Interviewer: The target is a YegP family protein, with this sequence: MSAYFKLFKASNGQYFFTLHSSGNHETVLNASETYHTKQGAQNGIDSVKSNAPAASNYTKQTDASGQYRFRLQAQNNKAIGVSEAYTTAQNRDNGITWVMNNAPGATTVDHT

The starting binder is a nanobody, numbered sequentially along its chain: QVQLQESGGGLVQAGGSLRLSCAASGSILLILKMGWYRQAPGKQRELVAAITFDGRKIYANSVKGRFTISRDNAANTVYLQMNSLKPEDTAVYYCNVEIFDDSGRYQEYWGQGTQVTVSS

Designer: All structures and binding effects here are computed, not observed.

Interviewer: The first trial changes the binder's L to Y at position 30, G to R at 104 and Y to Q at 106. Does it match, exceed or fall short of the starting template?

Designer: Its predicted binding falls short. Y30 adds contact with target A10 and R104 pairs with target E33, but Q106 loses the ring's packing against target N30 and V82, which may outweigh those gains.

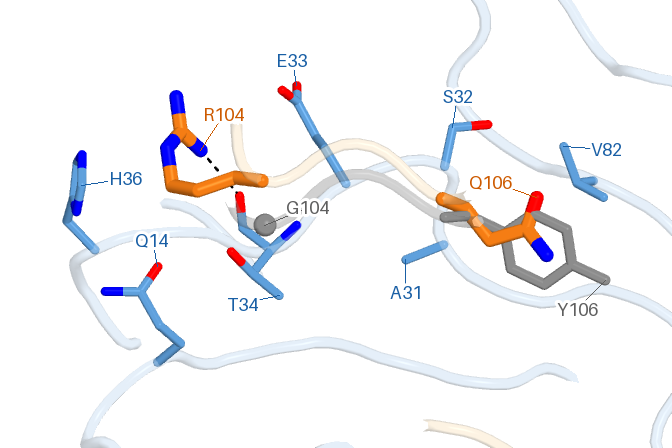
Substitutions at 104 and 106 near target S32, E33 and V82, with old side chains gray, new ones orange and target residues blue. Each close-up shows one of several predicted models, with close polar atoms joined by dashes; the text follows the consensus of the predictions, so the two can differ.

Interviewer: I can only afford improvements. Does D to W at position 54, R to K at 56 and Y to T at 106 qualify?

Designer: No, predicted binding drops sharply. No reliable pose emerges, so new contacts are unknown. The trial removes both the acid paired with target K6 and the ring at 106.

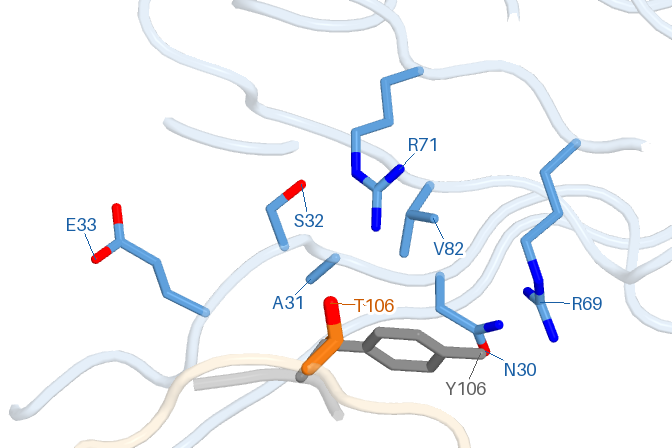
Y to T at position 106, near target N30, S32 and V82.

Interviewer: Is L to W at position 30 with F to S at 100 a stronger or weaker candidate?

Designer: Much weaker, by prediction, and its placement is uncertain. Both original residues lean on target F16, and serine probably cannot fill the space F100 occupies.

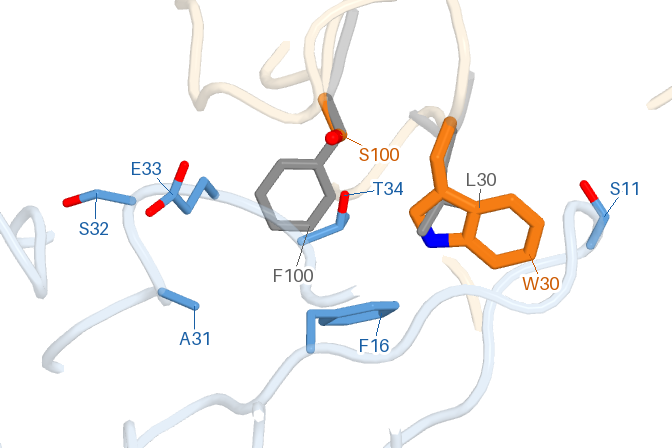
Substitutions at 30 and 100, overlaid on the template's pose near target F16 and T34.

Interviewer: What would you expect from L to H at position 29 with R to Y at 56?

Designer: Probably much weaker binding. H29 adds a hydrogen bond to target N12, and Y56 rests on target H25, which arginine only grazes. These contacts don't explain the decline.

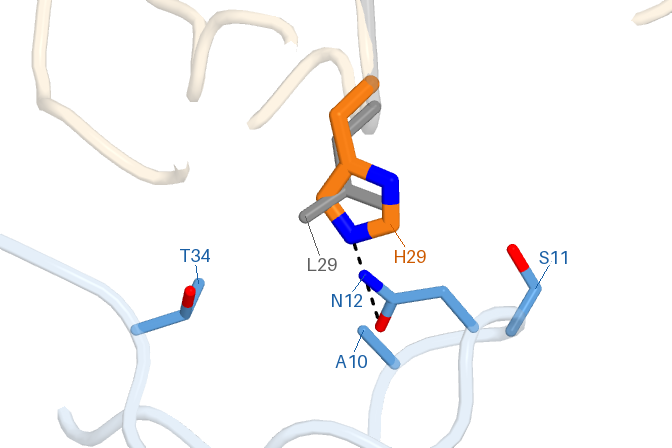
L to H at position 29, near target A10 and N12.

Interviewer: Characterise the effect of Y to F at position 106.

Designer: Favourable: predicted binding improves, making this the template. This CDR3 residue keeps its packing on target N30, S32 and V82 and its backbone bond to S32. It loses the hydrogen bond to target R69, suggesting the ring matters and the hydroxyl doesn't repay the cost of shedding water.

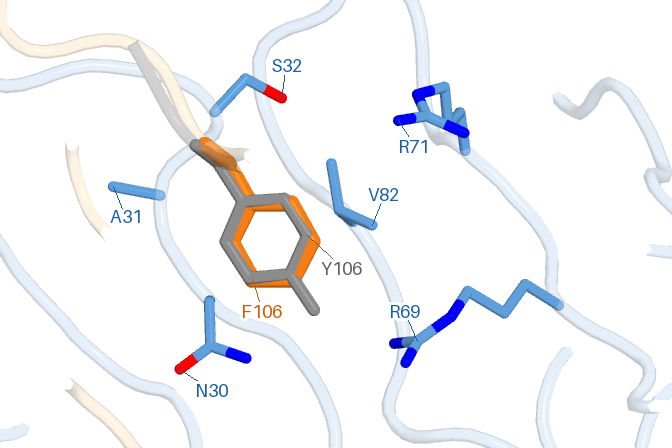
Y to F at position 106, near target N30, R69 and V82.

Interviewer: Does E to D at position 108 weaken the interaction?

Designer: No, it is essentially unaffected in the model, so the template stands. Either acid pairs with target R69 while sitting near the like charge of target D63.

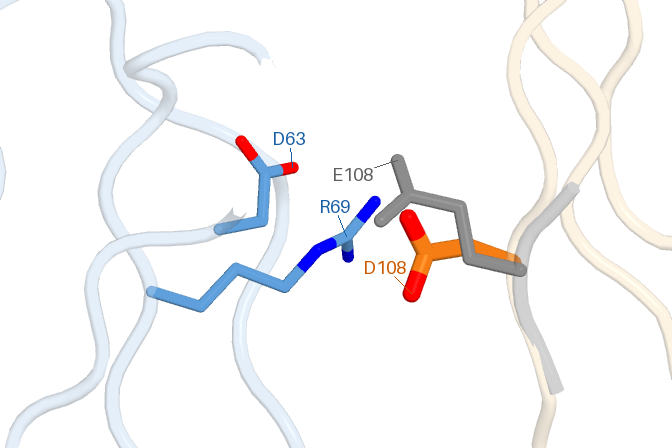
E to D at position 108, near target D63 and R69.

Interviewer: How does I to G at position 58 with F to G at 106 compare with the template?

Designer: Its predicted binding falls far short. I58 only brushes target E26, so the likelier cause is G106, which loses both the ring's packing and the backbone bond to target S32.

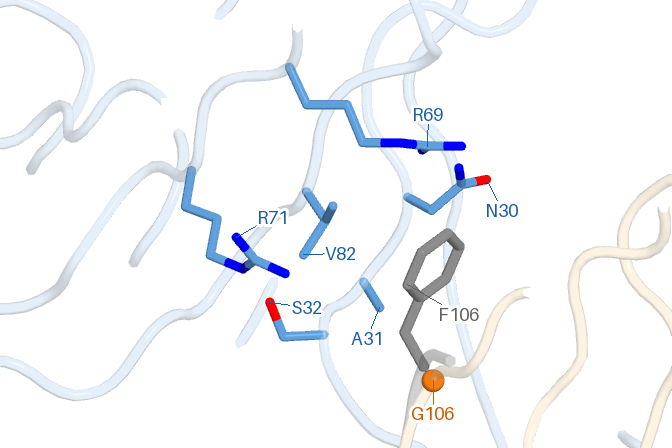
F to G at position 106, near target N30, S32 and V82.

Interviewer: Does F to M at position 53, F to W at 100 and R to K at 105 earn a place in my budget?

Designer: No, computed binding falls steeply, with no dependable pose. Both rings that lie against target F16 change together, so neither can be singled out.

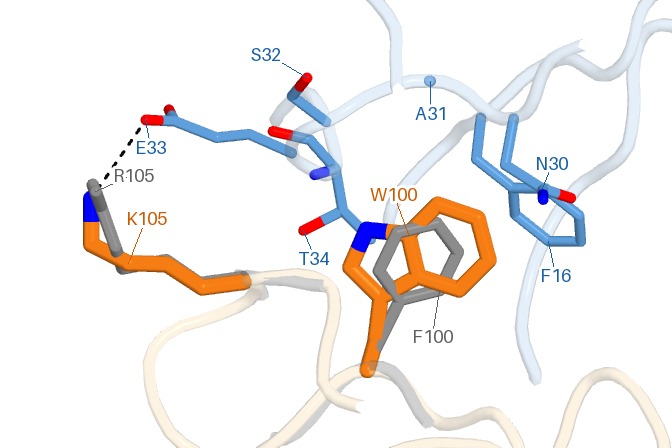
Substitutions at 100 and 105, near target F16, S32 and E33.

Interviewer: Is F to N at position 100 alone stronger or weaker?

Designer: Far weaker, the model suggests, again without a settled pose. F100 in CDR3 spans target F16, A31, E33 and T34. A small polar amide presumably cannot replace that broad nonpolar face.

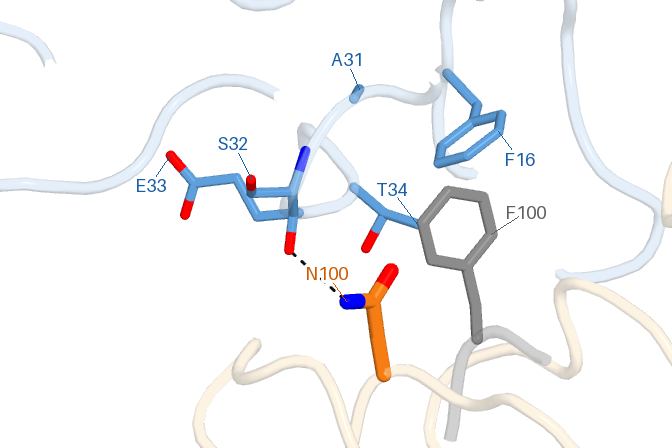
F to N at position 100, near target F16, A31 and T34.

Interviewer: What should F to H at position 53 with D to E at 54 do to binding?

Designer: Probably strengthen it, and both enter the template. In CDR2, H53 keeps the ring contacts with target F8 and F16. The longer E54 retains the salt bridge to target K6 and now packs against K6 and F8. Extra reach may help, though neither substitution is tested alone.

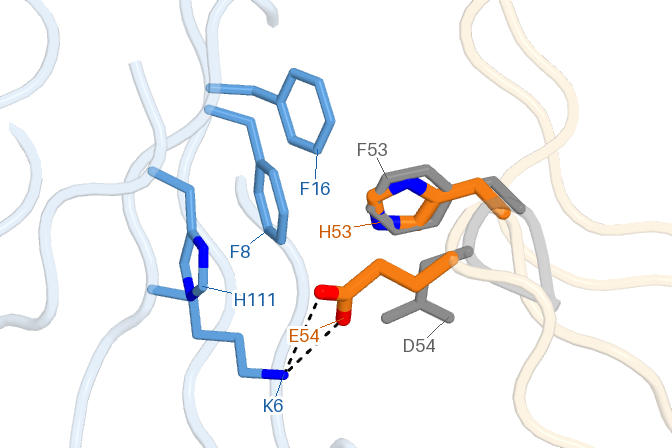
Substitutions at 53 and 54, near target K6, F8 and F16.

Interviewer: Characterise I to R at position 58 with E to D at both 98 and 108.

Designer: Favourable: modelled binding improves, and all three join the template. R58 turns a glancing contact with target E26 into a salt bridge. D98 stays paired with target R69, though near acidic target E84. D108 loses its bridge to R69, but it and binder F106 now pack against that arginine. The new charge pair may contribute, but the credit can't be divided.

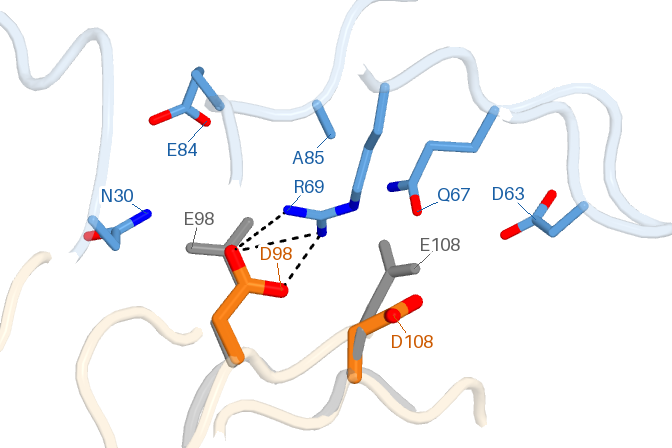
E to D at positions 98 and 108, near target D63, R69 and E84.

Interviewer: Does K to R at position 33, N to Y at 96 and D to F at 108 weaken the interaction?

Designer: No, predicted binding holds level, and the template stays. F108 packs against target Q61, D63 and R69. R33 loses lysine's salt bridge to target E84 and approaches positive R69, while Y96 makes no lasting contact. Gains and losses may cancel.

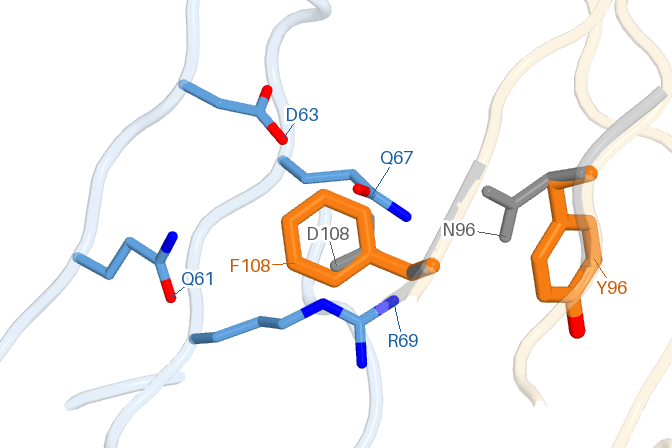
Substitutions at 96 and 108, near target Q61, D63 and R69.

Interviewer: Where does R to Y at position 56, G to Y at 104 and F to H at 106 stand against the template?

Designer: Below it in predicted binding. Y104 gains target Q14 and H36, but Y56 leaves target H25 and the smaller, more polar H106 loses target N30 and R69. Those losses may dominate.

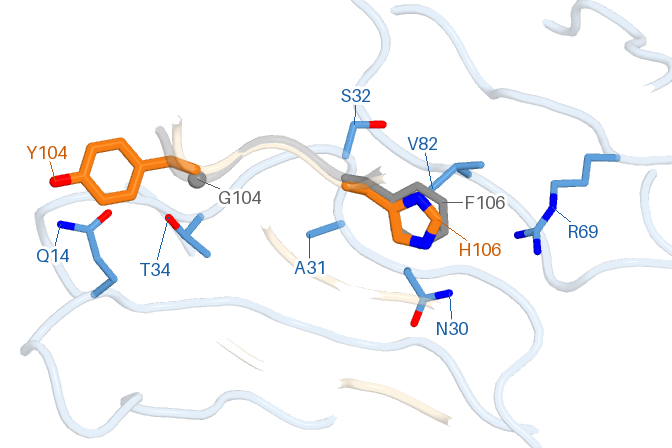
Substitutions at 104 and 106, near target Q14, N30 and R69.

Interviewer: Does F to L at both positions 100 and 106 qualify as an improvement?

Designer: No, expected binding drops heavily. L100 loses target A31 and E33, L106 covers less surface, and binder H53 loses target F8 and F16. Hydrophobicity alone seems insufficient without the flat rings.

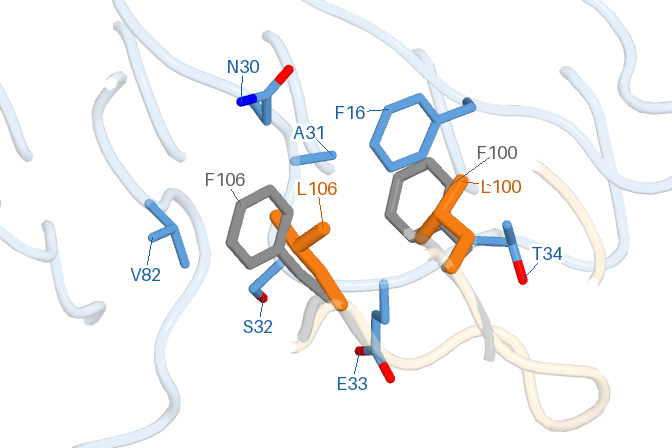
F to L at positions 100 and 106, near target F16, A31 and V82.

Interviewer: Is L to Y at position 32 with E to N at 54 stronger or weaker?

Designer: Much weaker, the prediction says. Y32 adds contacts with target T18 and T27, but neutral N54 loses the salt bridge to target K6. The missing charge or crowding by tyrosine could be responsible.

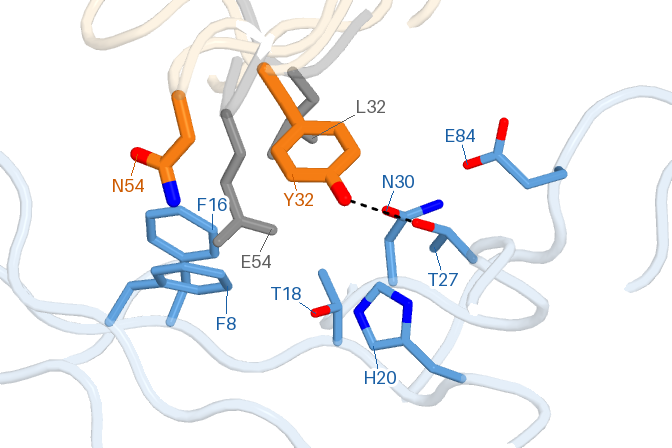
Substitutions at 32 and 54, near target F8, T18 and T27.

Interviewer: What do you expect from E to I at position 54, F to I at 100 and F to M at 106?

Designer: Probably far weaker binding. I54 cannot pair with target K6, I100 keeps only target F16, and M106 keeps only target V82, losing the backbone bond to target S32. Three anchors appear to erode together.

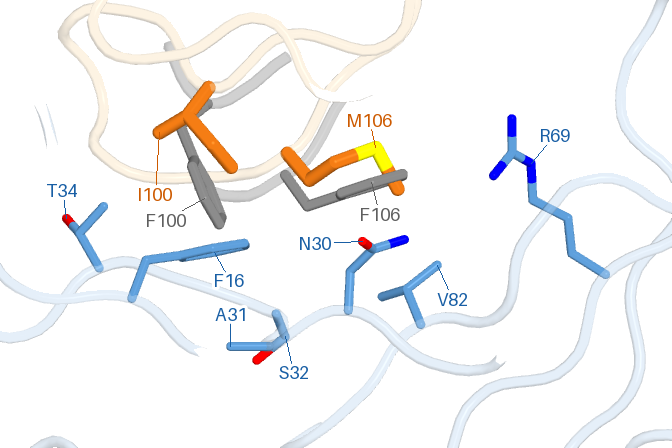
Substitutions at 100 and 106, near target F16, S32 and V82.

Interviewer: Which design is best overall?

Designer: The template carrying H53, E54, R58, D98, F106 and D108. Its predicted binding is far better than the start's, with a confidently modelled interface: QVQLQESGGGLVQAGGSLRLSCAASGSILLILKMGWYRQAPGKQRELVAAITHEGRKRYANSVKGRFTISRDNAANTVYLQMNSLKPEDTAVYYCNVDIFDDSGRFQDYWGQGTQVTVSS

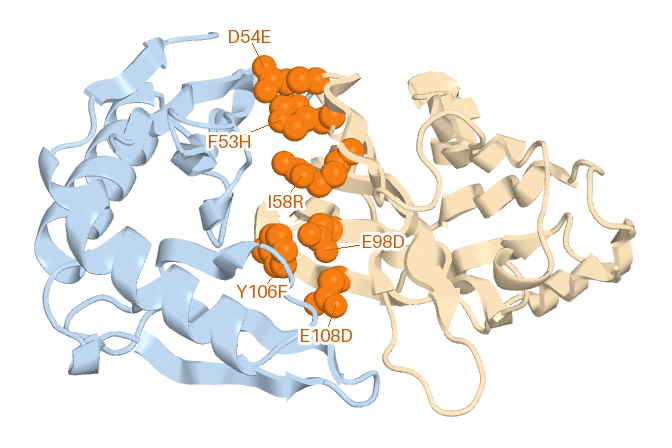
The final complex, with the target pale blue, the binder pale orange and substituted side chains as orange spheres.

Interviewer: What does this target want from a binder?

Designer: The predictions favour phenylalanine at binder positions 100 and 106, one against target F16 and T34, the other against target N30, R69 and V82. Binder L30, L32 and a ring at 53 also gather around target F16, while the backbone at 104 and 106 bonds to target T34 and S32.

Around that core they favour complementary charges: binder acids at 54 and 98 for target K6 and R69, and binder bases at 33 and 58 for target E84 and E26. Position 108 seems more tolerant.

They argue against small, polar or aliphatic replacements at 100 and 106, and against losing the acid at 54, although most of that evidence comes from combined substitutions. Extra contacts at the rim never rescue a variant that gives up these anchors.